Engineer: This site on an Aspergillus Ecp2 effector domain-containing protein mixes a greasy helix with strands and loops bearing aromatic and charged side chains. How does a small helical binder cover the oily parts without stranding the polar ones?

The target: MRLILASVLVALAGHPVAAYKNWDFYLFKPGCNPDDVDLGLYLYHTIGTRAQPCTRIDNQDFNLTEVDSLSWKSPVAERAQFDLCMFEDGECSMRVVDEVRNQWDICHKYIGWKGYKVVPIGAPCV

The starting 77-residue minibinder: QPYTPDEQLNRLMDELIYAAEGLIKALGPANTRELRRALRRARREGTTAAFAALAREIMVYQAKYDAAMRRAGRLPQ

Predicted structure:
Amino acid sequence: MRLILASVLVALAGHPVAAYKNWDFYLFKPGCNPDDVDLGLYLYHTIGTRAQPCTRIDNQDFNLTEVDSLSWKSPVAERAQFDLCMFEDGECSMRVVDEVRNQWDICHKYIGWKGYKVVPIGAPCV
Amino acid sequence: QPYTPDEQLNRLMDELIYAAEGLIKALGPANTRELRRALRRARREGTTAAFAALAREIMVYQAKYDAAMRRAGRLPQ
């Protein structure tokens, strides 16, 4: 932990105007707070730099019935770089049932999908 | 594909987010108000200044966590 922090501060000093470019994805229990101060409510959190192939959520360490909402940030409010595609099945082989396109979406209602992909902005889900 | 330098910097910023979340879970949200504020700022702004401030708050709270663990006998003195 401490060794990483010192290295990060040095790296940040060398990049005075670096824009954060990663997508950030959460699944929450009921009580999602749009001000993101209730981070203890999340069941799932993953961050990525690039597009991501199908990832299922029905085999994780939580029950899908606990999931109430999601938050999607890609990466800052003014400039999306990735879109979120949500599929009814865990293999992403059936229907796309929800999407978040060209925006952040905080406390977006979870509707029962089981798999997701992260695609470049504007790219098709399939 | 190897990460570009810009992508490597962003992965270091991700490590700050993960570290902050771990400390918030371990110490409790009520005990990490300033850390949570710095984390929120970093996520909203996406700037090096905001992430540097987050890194500094992580250092403060990591020290608090380490001290608490030493008092509980769960870390070396």

Analyst: Its first helix runs along the site, with support from the other two. All structures and binding effects here are a prediction model's estimates, presumably reasonable but not measured.

Engineer: Each round mutates the binder, starting from the best design so far and judged against it. Do Tyr18 to Pro and Leu39 to Gly improve binding?

Analyst: No, predicted binding is far worse, with no reliable pose. Binder Tyr18 lay against target His45 and Ile47, while binder Leu39 had no stable contact. Both sit in helices, which proline and glycine tend to destabilize, so either could be responsible.

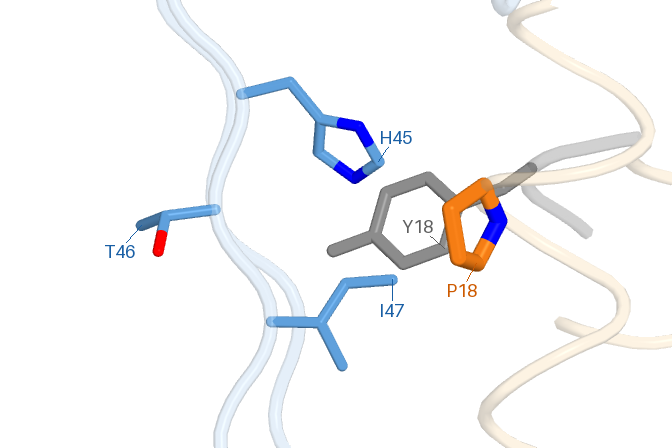
Tyr18 to Pro near target His45, Thr46 and Ile47, with the old side chain gray, the new one orange and target residues blue. Throughout, dashed lines are the polar contacts of just the one model drawn; the text follows the consensus of the predictions, so the two can differ.

Engineer: Tighter or looser after Gln1 to Asn and Tyr3 to Phe?

Analyst: Looser, by prediction, and the pose is uncertain. In the binder's opening loop, Gln1 hydrogen-bonded through its backbone to target Arg50, and Tyr3 rested on target Thr49 and Arg50. The tyrosine hydroxyl may matter, but the contacts don't establish that.

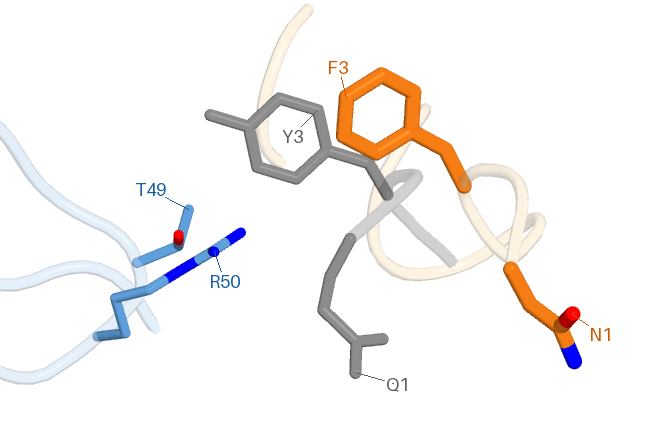
Tyr3 to Phe and Gln1 to Asn beside target Thr49 and Arg50.

Engineer: With Asn10 to Gln, Arg36 to Lys and Arg44 to Lys, does the binder hold on any differently?

Analyst: Yes, it is predicted to lose hold, with no clear placement. Binder Asn10, in the first helix, hydrogen-bonded to target Lys21's backbone and to Asn22, whereas the arginines made little contact. A longer amide might spoil that fit, though it isn't tested alone.

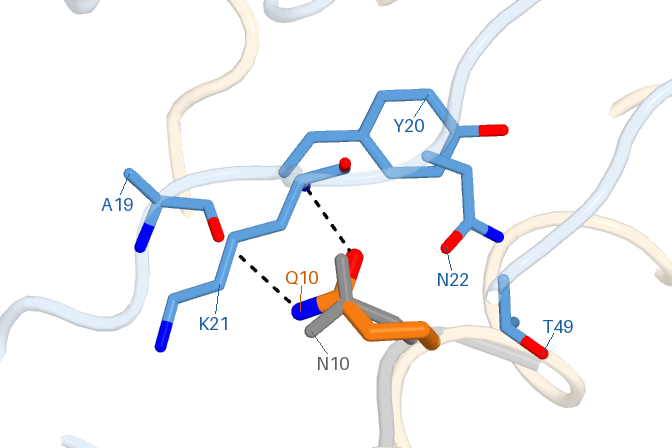
Asn10 to Gln among target Ala19, Tyr20, Lys21, Asn22 and Thr49.

Engineer: I need at least a match for the best design so far. Do Asp14 to Ser and Lys25 to Arg clear that bar?

Analyst: Yes, they surpass it in predicted binding, and both carry forward. In the first helix, Ser14 keeps aspartate's packing on target Ile47 but drops its hydrogen bonds to target Tyr20 and Asn22. Arg25 packs on target Tyr42 without lysine's hydrogen bond. Lost bonds don't explain a gain; perhaps removing a charge beside greasy Ile47 helps.

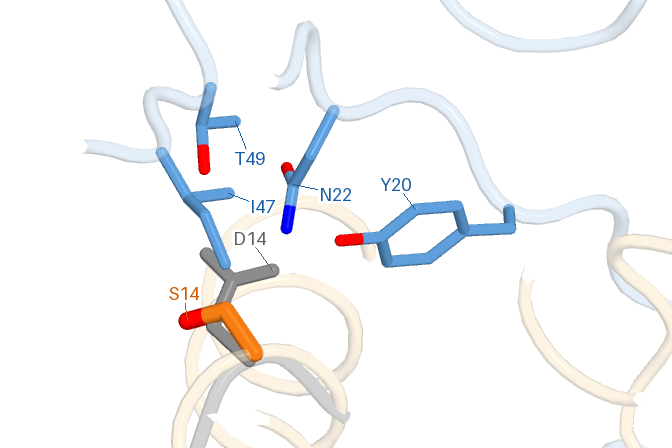
Asp14 to Ser near target Tyr20, Asn22, Ile47 and Thr49.

Engineer: Are Tyr18 to Asn and Ala63 to Gly neutral?

Analyst: No, they're predicted to be detrimental. Binder Tyr18 packed on target His45 and Ile47 and hydrogen-bonded to the latter's backbone; asparagine only grazes them, probably being too small and polar. Binder position 63 makes no lasting contact either way, though glycine could weaken the third helix.

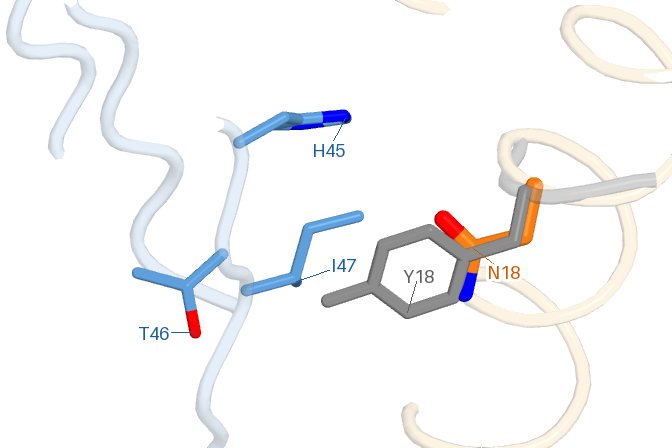
Tyr18 to Asn beside target His45, Thr46 and Ile47.

Engineer: Do Met13 to Val, Arg43 to Val and Thr48 to Gln make it bind better?

Analyst: No, it is modelled as far worse, without a dependable pose. Binder Met13 covered target Leu12 and Tyr20, and binder Thr48 nestled against the target's Leu12-to-Ala18 stretch. Arg43, in the binder's second helix, formed a salt bridge with target Asp24 and a hydrogen bond with Tyr26. Valine can do neither, but any of these mutations could contribute.

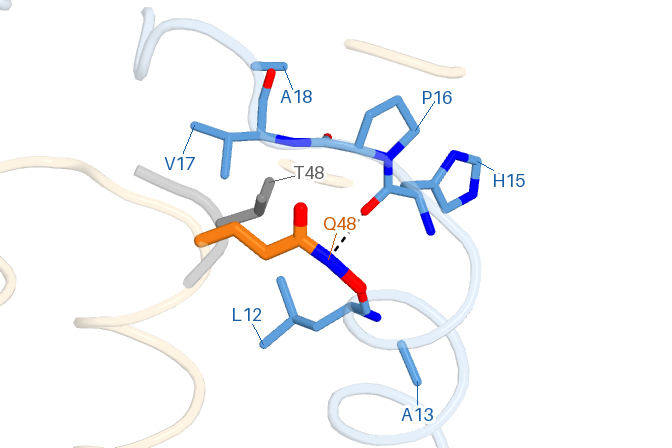
Thr48 to Gln beside target Leu12, Ala13 and His15 through Ala18.

Engineer: Tighter or looser with Arg11 to Asn and Ile17 to Phe?

Analyst: Neither, really, in the prediction, so they aren't kept. Binder Phe17 covers target Tyr20 and Ile47 as isoleucine did, suggesting room for a larger hydrophobe. Binder Asn11 hydrogen-bonds to target Asn22, which arginine only brushed, but binder Asp6 loses its salt bridge to target Lys21.

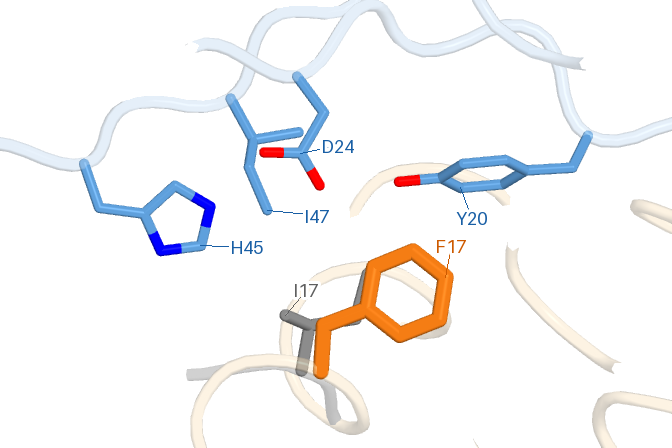
Ile17 to Phe near target Tyr20, Asp24, His45 and Ile47.

Engineer: Does the hold change with Ala52 to Val and Ala55 to Val?

Analyst: Not really; predicted binding is about the same, and the alanines stay. In the binder's third helix, Ala55 packed on target Leu9, and Ala52 skimmed target Leu9 and Leu12. Neither valine makes steady contact, so added bulk apparently buys no packing here.

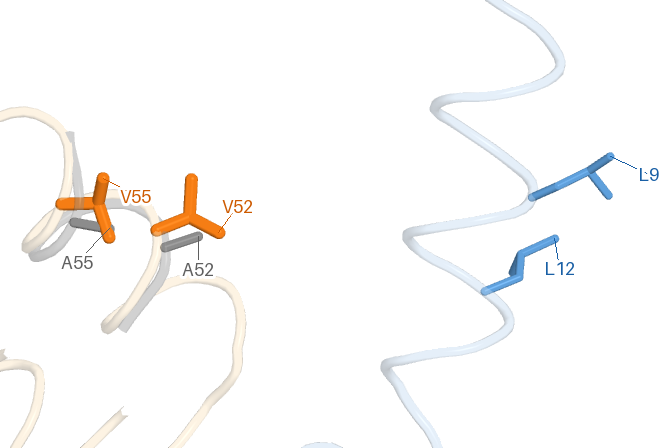
Ala55 to Val and Ala52 to Val near target Leu9 and Leu12.

Engineer: Do Gln1 to Met, Arg43 to Glu and Phe51 to Leu at least match the best design so far?

Analyst: No, they fall far short in the prediction, and no convincing pose emerges. Glutamate at binder 43 could repel arginine's former partner, target Asp24. Leucine removes the third-helix ring that met target Tyr20. Both seem likelier causes than binder position 1, whose bond used the backbone.

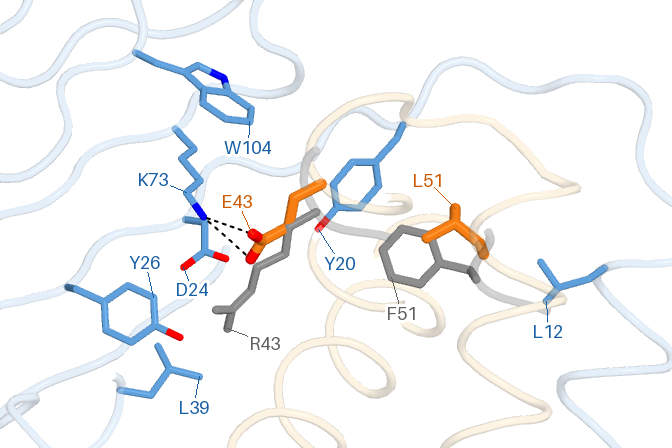
Arg43 to Glu and Phe51 to Leu, with target residues including Leu12, Tyr20, Asp24 and Tyr26.

Engineer: Is combining Met13 to Gln, Tyr18 to Leu and Ala19 to Glu neutral?

Analyst: Yes, it is computed as neutral, and isn't adopted. Binder Leu18 still packs on target His45 and Ile47 without tyrosine's hydrogen bond, suggesting that hydrophobic coverage matters more. Binder Gln13 keeps target Tyr20 but loses Leu12, and binder Glu19 gives up alanine's faint touch on target Met1.

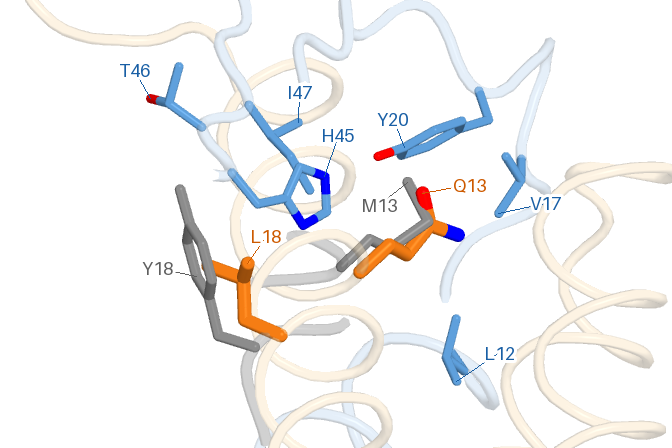
Tyr18 to Leu and Met13 to Gln, with target residues including Leu12, Tyr20, His45 and Ile47.

Engineer: Is binding better with Arg11 to His and Phe51 to Arg?

Analyst: No, it is expected to be far worse. Binder position 11 stays marginal, while Arg51 meets target Val17 instead of Tyr20, and binder Asn10 loses its packing on that tyrosine too. A charge in place of a ring plausibly suits this hydrophobic patch poorly.

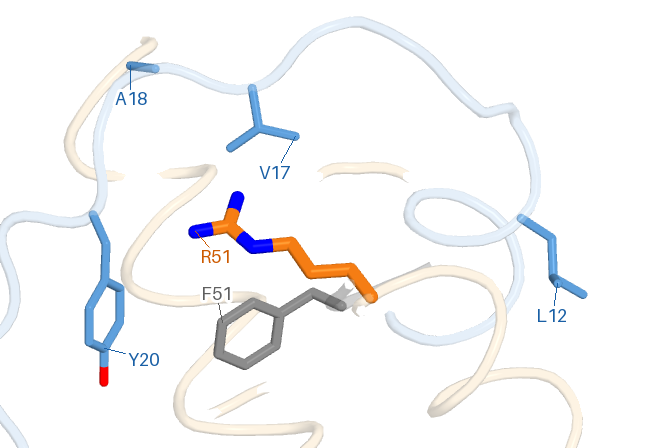
Phe51 to Arg near target Leu12, Val17, Ala18 and Tyr20.

Engineer: Tyr18 to Lys with Ile58 to Ala: tighter or looser?

Analyst: Looser, as modelled. Binder Lys18 still reaches target Ile47 but loses His45 and the backbone hydrogen bond. Binder Ala58 touches target Leu5 as isoleucine did, with less side chain to offer. Thinner hydrophobic coverage at either position could explain it.

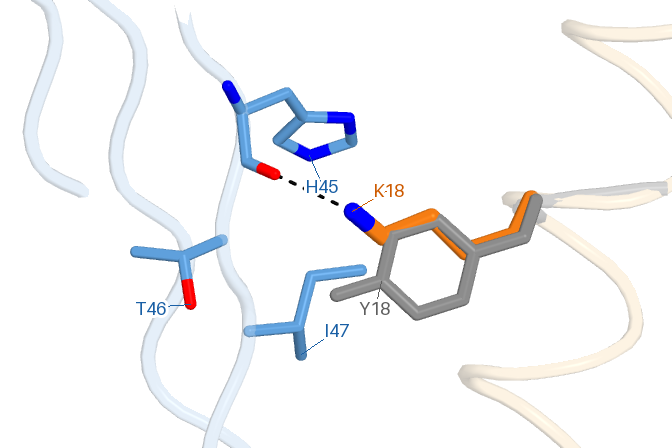
Tyr18 to Lys beside target His45, Thr46 and Ile47.

Engineer: Does it hold differently with Tyr3 to Lys and Phe51 to Met?

Analyst: Yes, the predicted hold is far weaker, and the pose is unresolved. The binder gives up rings that lay against target Arg50 and Tyr20. Lysine may repel that arginine, and flexible methionine lacks a flat face for the tyrosine.

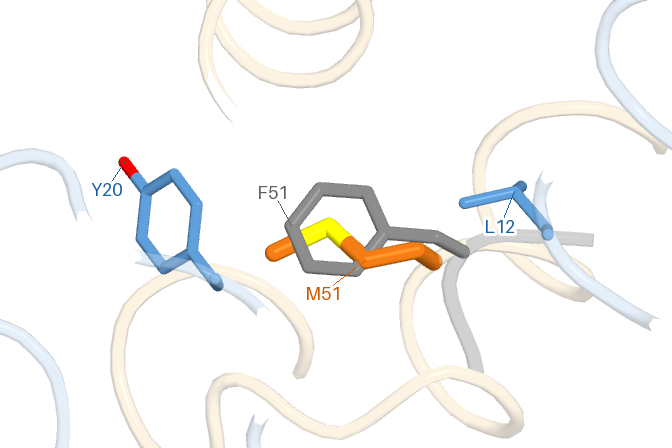
Phe51 to Met near target Leu12 and Tyr20.

Engineer: Do Tyr3 to Met, Asp6 to Glu and Glu45 to Asp meet the bar?

Analyst: No, predicted binding falls short. Binder Glu6 keeps the salt bridge to target Lys21 and adds packing, while binder 45 loses only a glancing contact with target Val76. Binder Met3, though, hardly reaches target Arg50, and neighboring Pro2 loses its backbone bond there. That loosened loop is the likelier cause.

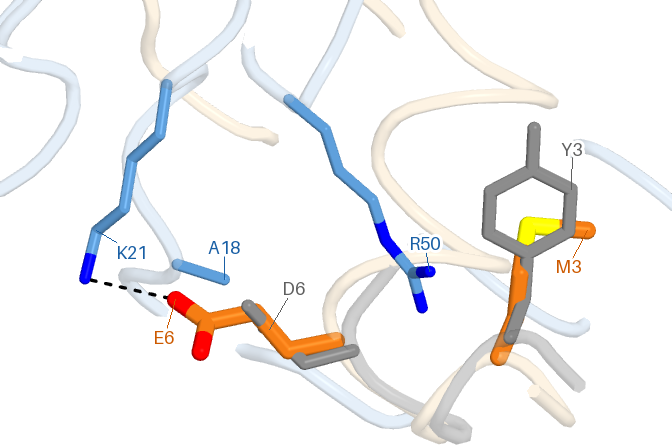
Asp6 to Glu and Tyr3 to Met near target Ala18, Lys21 and Arg50.

Engineer: Are Ser14 to Asp, Arg43 to Glu and Glu45 to Lys neutral together?

Analyst: No, they're predicted to be severely detrimental, leaving no trustworthy pose. Binder 14 regains its charge beside target Ile47, and binder 43 again sets an acid where arginine paired with target Asp24. I suspect the latter most, since the starting design tolerated Asp14 and binder Glu45 made little contact.

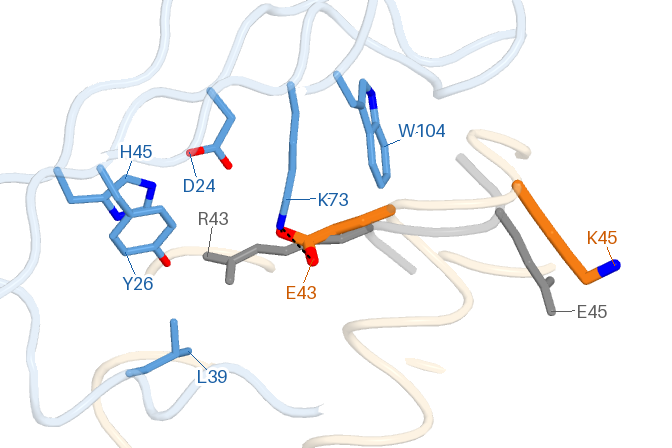
Arg43 to Glu and Glu45 to Lys, with target residues including Asp24, Tyr26 and Lys73.

Engineer: Do Glu7 to Asp, Ile17 to Thr and Arg43 to Gln improve binding?

Analyst: No, computed binding is far worse, with the placement in doubt. Shortening binder 7 may strain its salt bridge to target Arg50, and threonine offers target Tyr20 and Ile47 less hydrophobic surface. Glutamine can hydrogen-bond but cannot replace arginine's charge at target Asp24. The effects can't be separated.

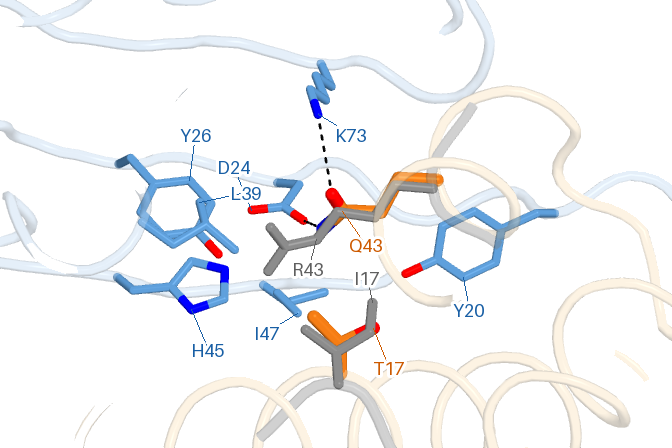
Arg43 to Gln and Ile17 to Thr, with target residues including Tyr20, Asp24, Tyr26 and Ile47.

Engineer: Tighter or looser after Tyr3 to Lys, Leu16 to Ala and Arg25 to Ala?

Analyst: Much looser in the prediction, with no settled pose. The original side chains rested on target Arg50, Val8 and Tyr42, respectively. Trimming two and putting a positive charge by the arginine probably weakens widely separated parts of the interface.

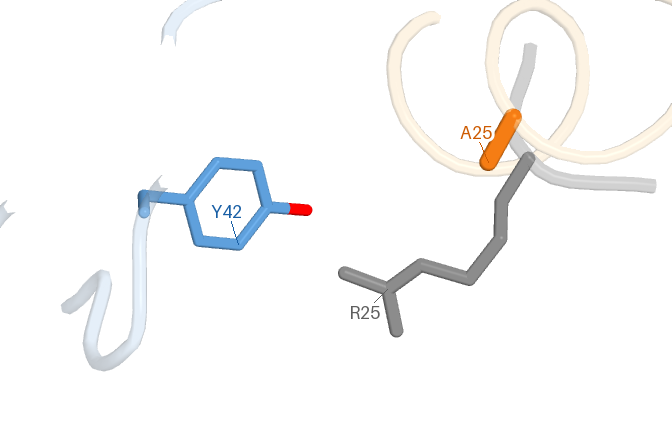
Arg25 to Ala beside target Tyr42.

Engineer: With Asp6 to Glu, Gly46 to Val and Phe51 to Trp, does it hold any differently?

Analyst: Yes, it is predicted to hold far better, and all three carry forward. In the binder's loop, Val46 trades glycine's backbone hydrogen bond with target Tyr20 for packing on Val17 and Tyr20. Binder Trp51 spans target Leu12 and Tyr20, where phenylalanine met only Tyr20. Binder Glu6 adds packing to its salt bridge with target Lys21. Fuller hydrophobic coverage is a plausible reason, especially as Glu6 also appeared in a losing variant, but no mutation earns the credit alone.

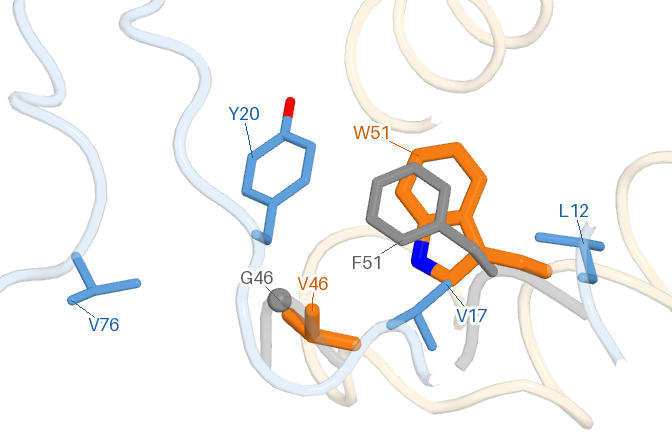
Gly46 to Val and Phe51 to Trp near target Leu12, Val17, Tyr20 and Val76.

Engineer: Do Glu7 to Phe, Arg11 to Lys and Glu21 to Gln equal the best design so far?

Analyst: No, they're predicted to fall far short, without a credible pose. Phenylalanine cannot keep binder Glu7's salt bridge to target Arg50. Binder Glu21, in the first helix, hydrogen-bonded to target Tyr26, Tyr42 and His45, a network that neutral glutamine may serve less well. Binder Arg11 was peripheral, so the lost acids are the main suspects.

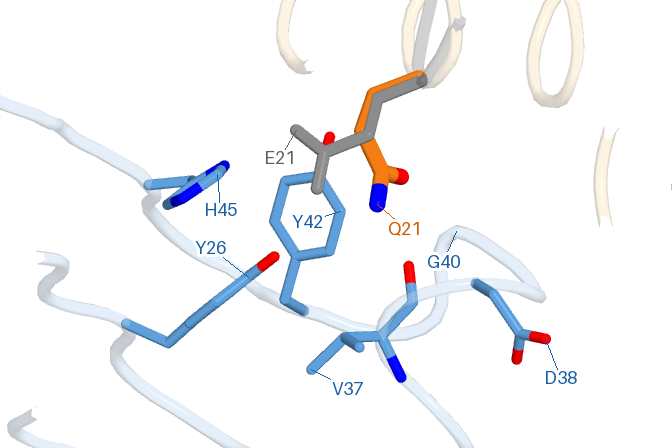
Glu21 to Gln laid onto the earlier design's pose, with target residues including Tyr26, Tyr42 and His45.

Engineer: Which design comes out best overall?

Analyst: The one carrying Asp6 to Glu, Asp14 to Ser, Lys25 to Arg, Gly46 to Val and Phe51 to Trp. It is predicted to bind far better than the start, with a confidently modelled interface.

Its sequence: QPYTPEEQLNRLMSELIYAAEGLIRALGPANTRELRRALRRARREVTTAAWAALAREIMVYQAKYDAAMRRAGRLPQ

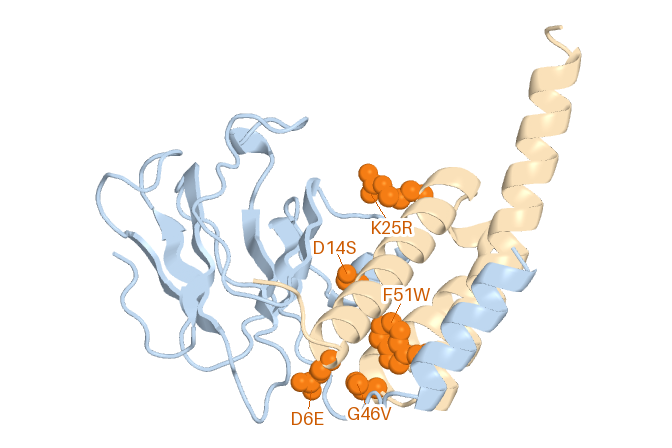
The final complex, with the target pale blue, the binder pale orange and side chains that differ from the start as orange spheres.

Engineer: So what does this target want from a binder?

Analyst: The predictions favor hydrophobic coverage surrounded by matched polar partners, though every inference comes from grouped mutations. Around target Leu12, Val17 and Tyr20, they favor a large aromatic at binder 51 together with valine at 46. Target Ile47 suits sizable hydrophobes at binder 17 and 18, where phenylalanine and leucine respectively are tolerated, and small, uncharged serine at 14.

For the polar partners, they favor binder Arg43 at target Asp24 and Tyr26, Glu21 at target Tyr26, Tyr42 and His45, and Arg25 against target Tyr42. At the other end, binder Tyr3 and Glu7 meet target Arg50, while binder Glu6 and Asn10 engage target Lys21 and Asn22.

They argue against replacing binder Arg43 or Tyr3, losing the ring at 51, putting asparagine or lysine at 18, stripping the charges from 7 and 21, or adding proline or glycine within the helices.